Designing a small helical binder for RecX

The surface of RecX that this binder covers is mostly helical, with leucine, valine and phenylalanine side chains lying among charged residues and a short stretch of loop. The target is the regulatory protein RecX from Actinomycetes, possibly a single domain of it, and its partner is a 68-residue minibinder. All structures here are computed, so every effect on binding is a prediction and not a measurement.

Target sequence: MRKAEEPPADRPGEDADPESVARKILLDQLSIKARSRKELEDRLAKKDVPEEVATRLLDRFEEVGLVDDEAFARAWVESRQRSRGLARSAIAVELRRKGIADETAKEVLAEVDPGDEEAAARQLVRRKLRSMKGLDEQVAARRLVGMLARKGYSAGLAYAVVRQELALQEDEY

Starting binder: DEIARLLIRQFDLLKRRIRRSSGSGPSPAAERLEAALDIFAEMVEDSGSEGALEAIRIMRRLVSRRIQ

On the binder's first helix, I3, L6, L7 and L14 rest against a patch formed by target L27, L30, V64 and L66. Binder Q10 hydrogen-bonds to the backbone of target V64 and G65, and binder R17 pairs with target D68. On the second helix, I39, F40 and M43 cover target R60, F61, E63, V64 and L66, while binder E42, E45 and D46 form salt bridges with target arginines. Each variant is built on the best design so far, the baseline, and compared with it.

Does binding go up, down or stay flat after I3T and L14A, which replace first-helix residues touching target L27 and V64, respectively? The prediction is far down. T3 has no stable contact, A14 only grazes target L66, and the binder sits in a different pose. Reduced hydrophobic contact is a likely cause, though the two mutations cannot be separated.

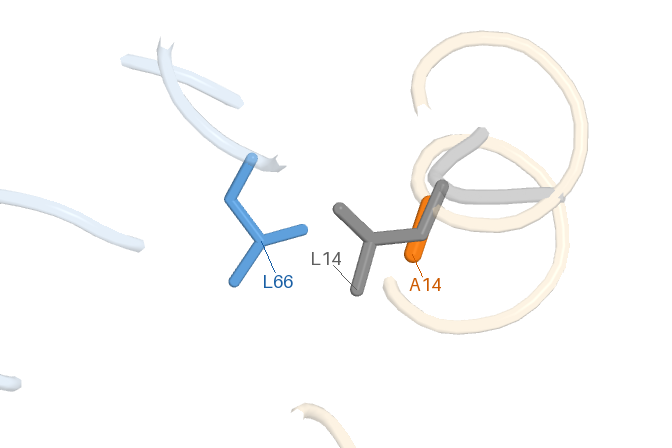
Binder L14A near target L66, superimposed with the old side chain in gray, the new one in orange and the target residue in blue. In every panel, a dashed line is a polar contact in that particular model; a bond that most other predictions lack is treated as absent in the text.

Binder L14 leans on target V64, and I39 on target R60, E63 and V64. Is L14Y with I39L a gain or a loss? Seemingly a large loss in predicted binding. Y14 finds no steady partner, L39 keeps E63 and V64 but loses R60, and binder Q10 gives up its hydrogen bonds to the target backbone. Both replacements are largely hydrophobic, which suggests that shape also matters around V64.

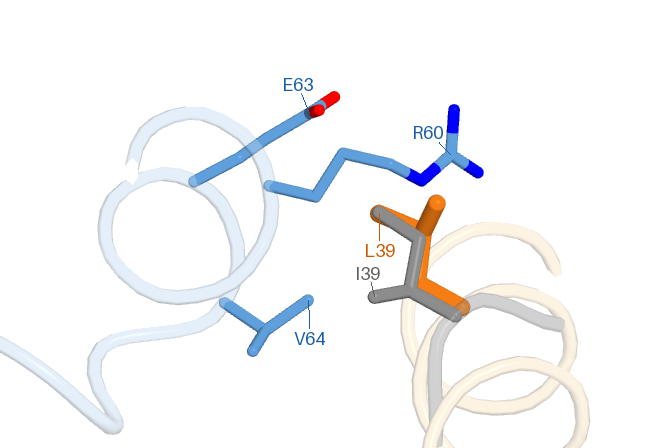
Binder I39L beside target R60, E63 and V64.

Binder R32, on the second helix, makes no lasting contact with RecX. Does R32Q give the target a stronger partner? Yes, it is predicted to, and this variant becomes the baseline. Q32 makes no lasting contact either, so the interface does not explain the improvement.

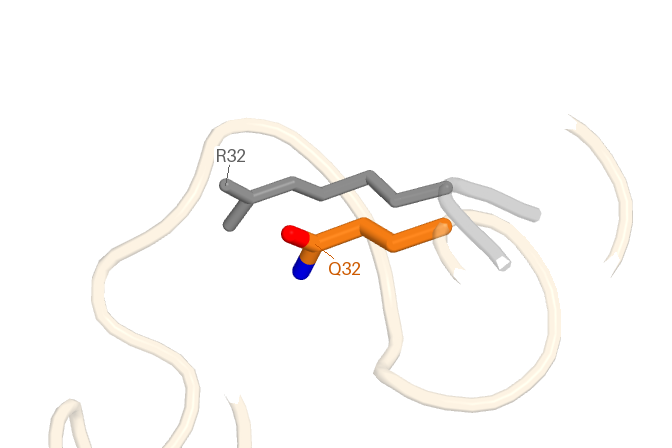
Binder R32Q, with no target residue near enough to draw.

What is the expected effect of E2D with E42L? Binder E2, on the first helix, brushes target S31, while E42, on the second, has a salt bridge with target R60, a backbone hydrogen bond with R23 and a like charge nearby in E19. The pair is expected to diminish binding. D2 still brushes S31 and L42 keeps the hydrogen bond, but the salt bridge is gone. That bridge may be worth more than relief from E19, although E2D could contribute.

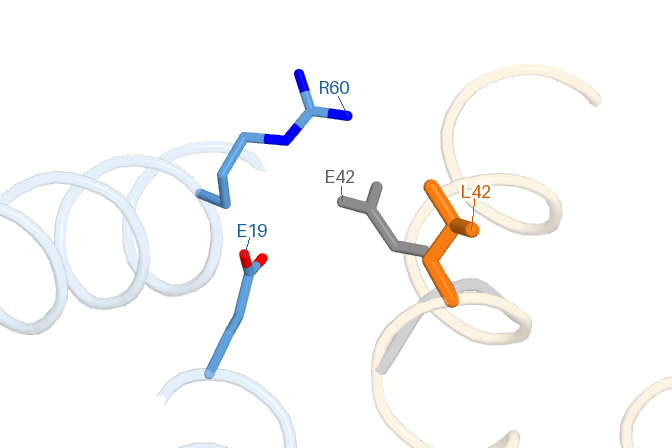
Binder E42L with target E19 and R60.

Were the binder to carry M43T, replacing the methionine that lies against target F61, how would it fare? Likely far worse than the baseline. The pose shifts, T43 meets target L27 instead, and the first helix makes new contacts with target S31 while binder I3 loses L27 and L6 loses L66. A short, polar threonine probably cannot fill the hydrophobic space beside F61.

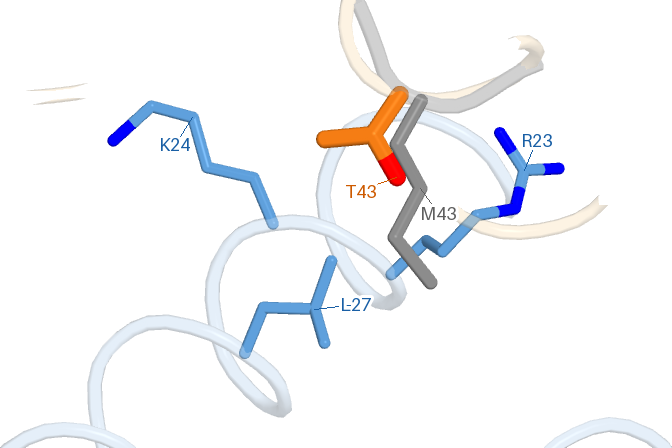
Binder M43T in superposition, with target R23, K24 and L27.

In the baseline, binder F40 rests on target V64. Does F40L leave the target bound more firmly? No, much less firmly in the model. L40 just skims target L27, and as the binder shifts, its E42 loses the hydrogen bond to target R23 and its D46 no longer nestles against S20. The broad aromatic ring may seat the second helix in a way leucine cannot.

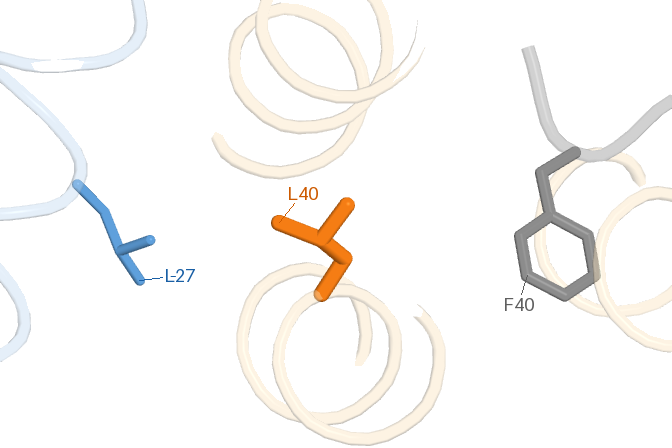
Binder F40L in superposition, with target L27.

Binder Q10 lies along target V64, G65 and L66 and hydrogen-bonds to the backbone there, with L14 against V64 a helical turn away. Up, down or flat after Q10E and L14V? Computed binding falls steeply. The pose changes, and neither new residue holds a contact. Glutamate lacks the amide hydrogens that glutamine can donate, and valine has less reach than leucine; either could be responsible.

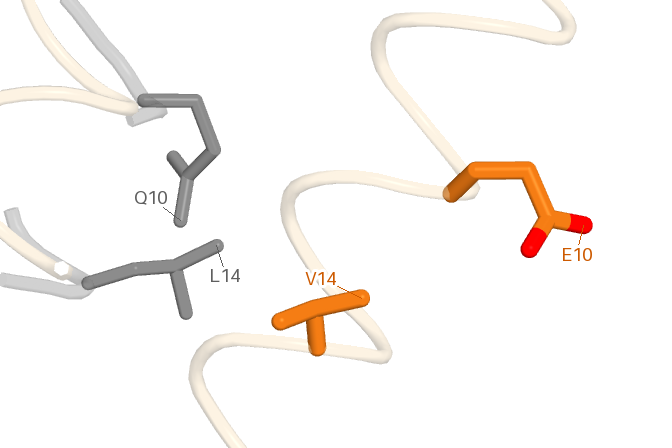
Binder Q10E and L14V in superposition, with no target residue near enough to draw.

Is I39A, which trims the side chain covering target R60, E63 and V64, a gain or a loss? The model points to a loss. A39 scarcely reaches R60 and V64, binder L14 leaves V64, and binder E42 loses its hydrogen bond to target R23. This single mutation suggests that the bulk of isoleucine supports neighboring contacts as well as its own.

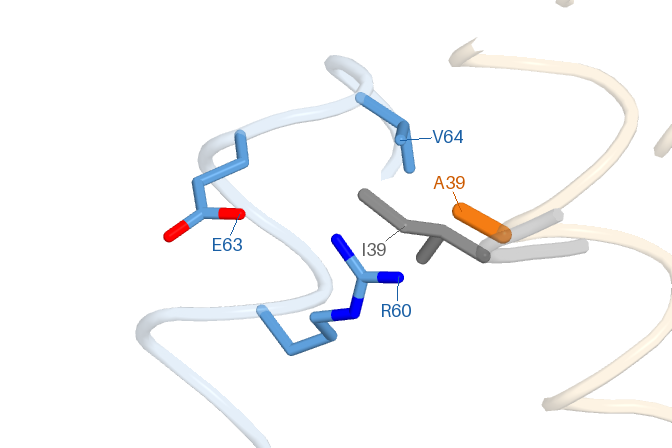
Binder I39A with target R60, E63 and V64.

Binder L6 sits against target L30 and L66. Does L6I make a stronger partner? No, a far weaker one is predicted. The binder cannot be placed with confidence, so there are no new contacts to interpret. Isoleucine has the same atoms as leucine but branches closer to the backbone, which may fit this spot poorly.

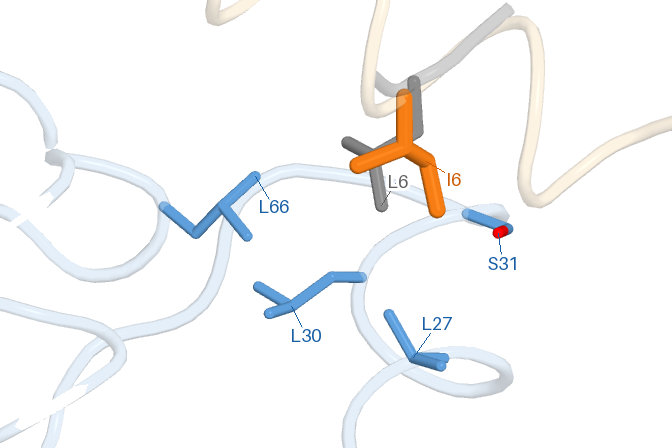
Binder L6I in superposition, with target L27, L30, S31 and L66.

What should we expect from E2D with L6Y, which alter the light touch on target S31 and the contact with L30 and L66? Binding is expected to drop sharply. D2 has no steady contact, while Y6 lies against target K24 and D28 and hydrogen-bonds to D28. In the shifted pose, binder E42 gains a salt bridge with target R23, but I3 loses target L27 and Q10 loses its backbone bonds. Tyrosine may be too large for the leucine's place, and the new interactions apparently do not compensate.

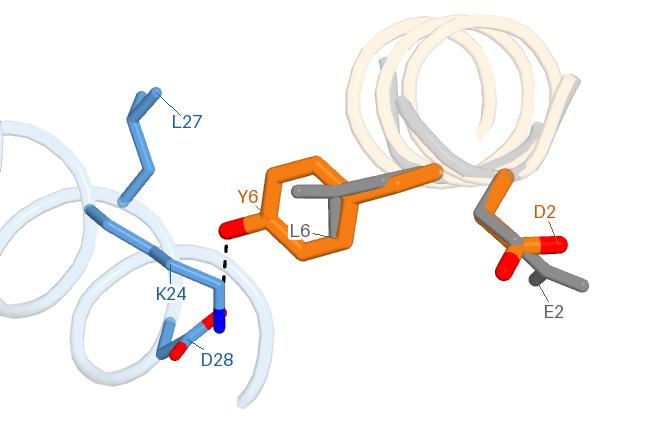
Binder L6Y and E2D in superposition, with target K24, L27 and D28.

How would the binder fare with I39Y and M43D, replacing the isoleucine on target R60, E63 and V64 and the methionine on F61? Likely far worse than the baseline. No reliable pose emerges. Burying a carboxylate beside phenylalanine is generally costly, and tyrosine may crowd position 39, but neither mutation is tested alone.

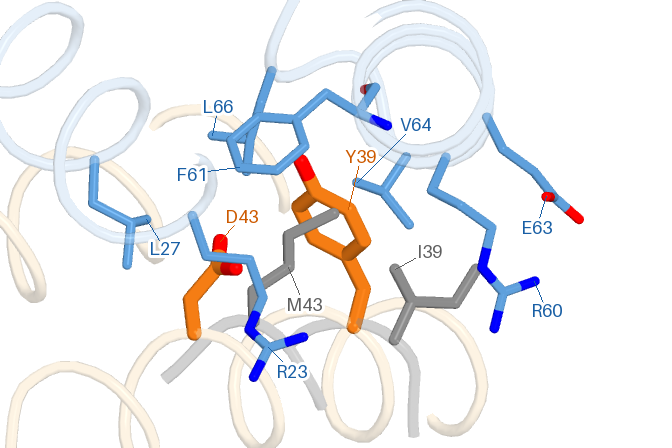
Binder M43D and I39Y in superposition, with target residues including R60, F61, E63 and V64.

Binder V44, on the second helix, only grazes target L27. Does V44M hold the target more firmly? No, far less firmly, by prediction. M44 does settle against L27, so the contacts do not account for the decline. A closer contact need not mean a better design.

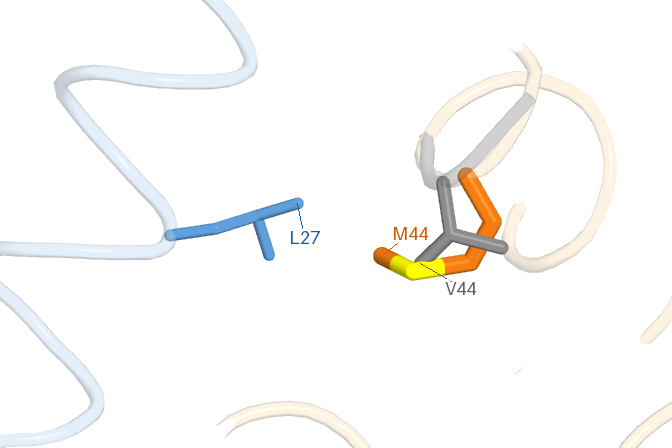
Binder V44M beside target L27.

Binder F40 touches target V64, while D46, in a loop, lies against target S20, hydrogen-bonds to it and forms a salt bridge with R23. Which way does binding move after F40K and D46N? Far down in the prediction, with no trustworthy pose. Placing a charge on a hydrophobic surface and removing the charge that pairs with R23 are both plausible causes.

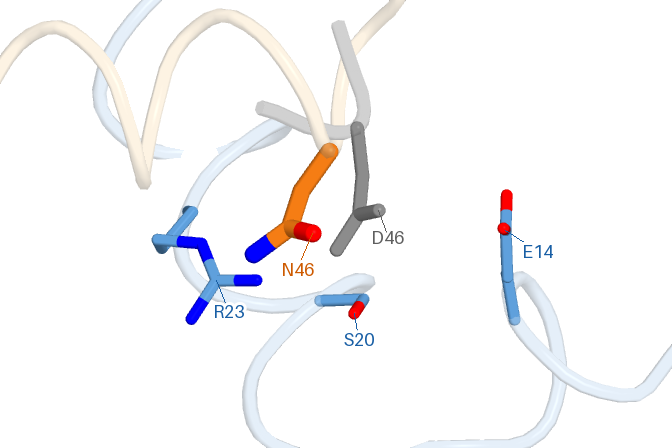
Binder D46N in superposition, with target E14, S20 and R23.

Is L6M, at the leucine touching target L30 and L66, a gain or a loss? Seemingly a loss in modelled binding. M6 keeps both partners and binder V44 gains contact with target L27, while binder D46 stops resting on target S20. These changes offer no clear explanation, though a flexible methionine may cost a little more to hold in place.

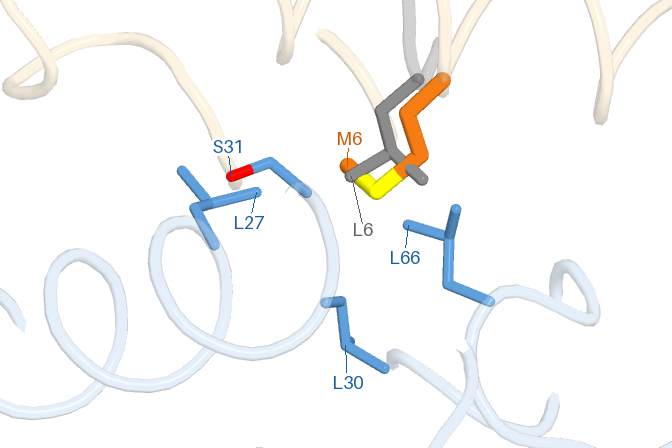
Binder L6M with target L27, L30, S31 and L66.

Binder E2 brushes target S31, and M43 meets target F61. Do E2R and M43L give RecX a stronger partner? Yes, a stronger one is predicted, and both join R32Q in the baseline. R2 lightly touches target S31 and I32, and L43 stays on F61. Binder V44 now rests on target L27, while E42 loses its hydrogen bond to target R23. Leucine may fit more snugly beside F61, or the charge reversal at position 2 may help; the credit cannot be divided.

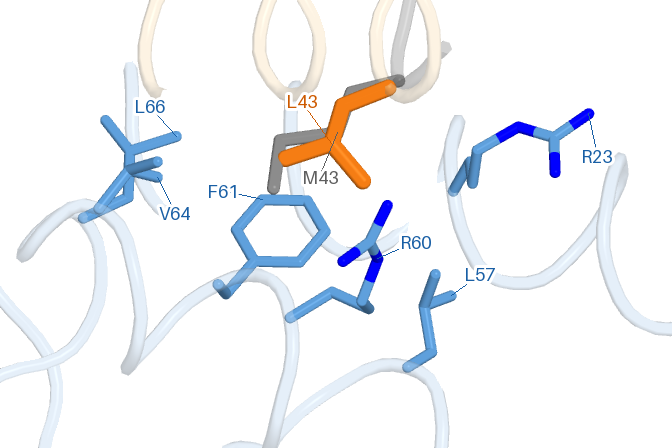
Binder M43L with target R23, L57, R60, F61, V64 and L66.

With binder V44 now against target L27, what is the expected effect of V44K? It is expected to diminish binding greatly. K44 holds no contact and the pose shifts. Some new contacts form, but binder F40 loses target V64 and L43 loses F61. Since methionine also fares badly here, the position may need a compact side chain as well as a nonpolar one.

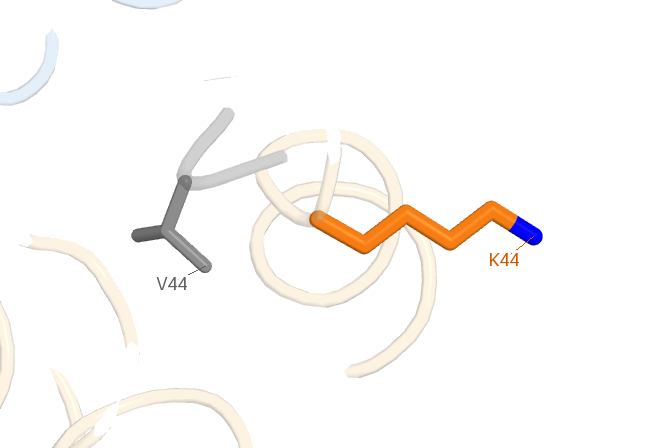
Binder V44K in superposition, with no target residue near enough to draw.

Binder I3 lies on target L27, and E42 pairs with target R60 close to E19. Were the binder to carry I3D and E42D, how would it fare? Likely far worse than the baseline. D3 hardly reaches target L27 and S31, whereas D42 keeps the salt bridge and lies against R60. That makes the lost hydrophobic contact at position 3 the likelier cause, in keeping with the I3T variant, though neither isolates it.

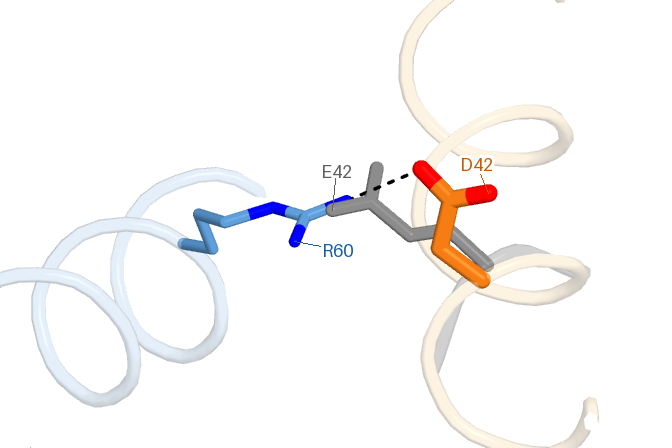
Binder E42D beside target R60.

Do L6M and R9I leave the target bound more firmly, given that binder L6 touches target L30 and L66 and R9, on the same helix, has no stable contact? No, about as firmly in the model, and the baseline stays. M6 keeps both partners, I9 finds none, and binder R2 gains a salt bridge with target D28 and a hydrogen bond to S31. These might offset the earlier cost of L6M, but both R9I and the changed baseline complicate the comparison.

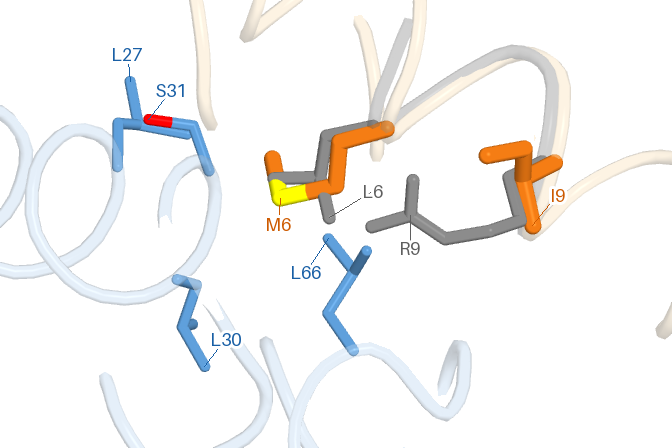
Binder L6M and R9I with target L27, L30, S31 and L66.

The best design overall carries E2R, R32Q and M43L. It is predicted to bind far better than the starting binder, and its interface is modelled with confidence.

Final binder: DRIARLLIRQFDLLKRRIRRSSGSGPSPAAEQLEAALDIFAELVEDSGSEGALEAIRIMRRLVSRRIQ

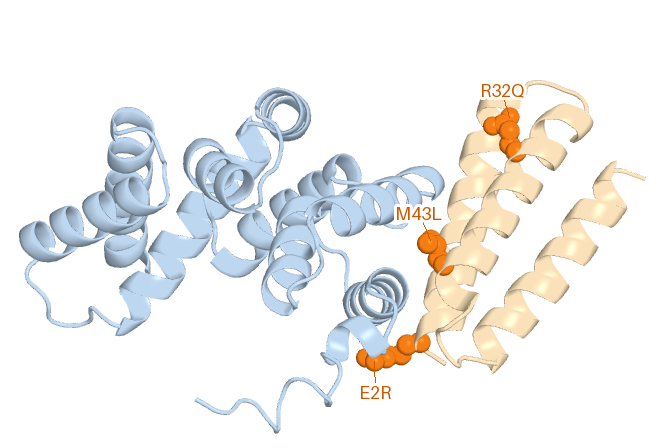
The final complex, with the target in pale blue, the binder in pale orange and the side chains that differ from the start as orange spheres.

What, then, does RecX want from a binder? The predictions favor hydrophobic side chains of closely matched shape. On the first helix, that means isoleucine at 3 against target L27, leucine at 6 against L30 and L66, and leucine at 14 against V64. On the second, it means isoleucine at 39 across target R60, E63 and V64, phenylalanine at 40 on V64 and L66, leucine or methionine at 43 on F61, and a compact valine at 44 on L27.

Around that patch, the favored design keeps glutamine at 10 to hydrogen-bond to the backbone of target V64, and acidic residues at 42 and 46 to pair with target R60 and R23. The evidence for those positions, as for 3 and 14, comes from paired mutations and is less certain. The predictions argue against putting charged or small polar residues on the hydrophobic patch, trimming the side chains that cover it, or enlarging positions 6 and 44, and they call for caution even with a swap as mild as leucine to isoleucine.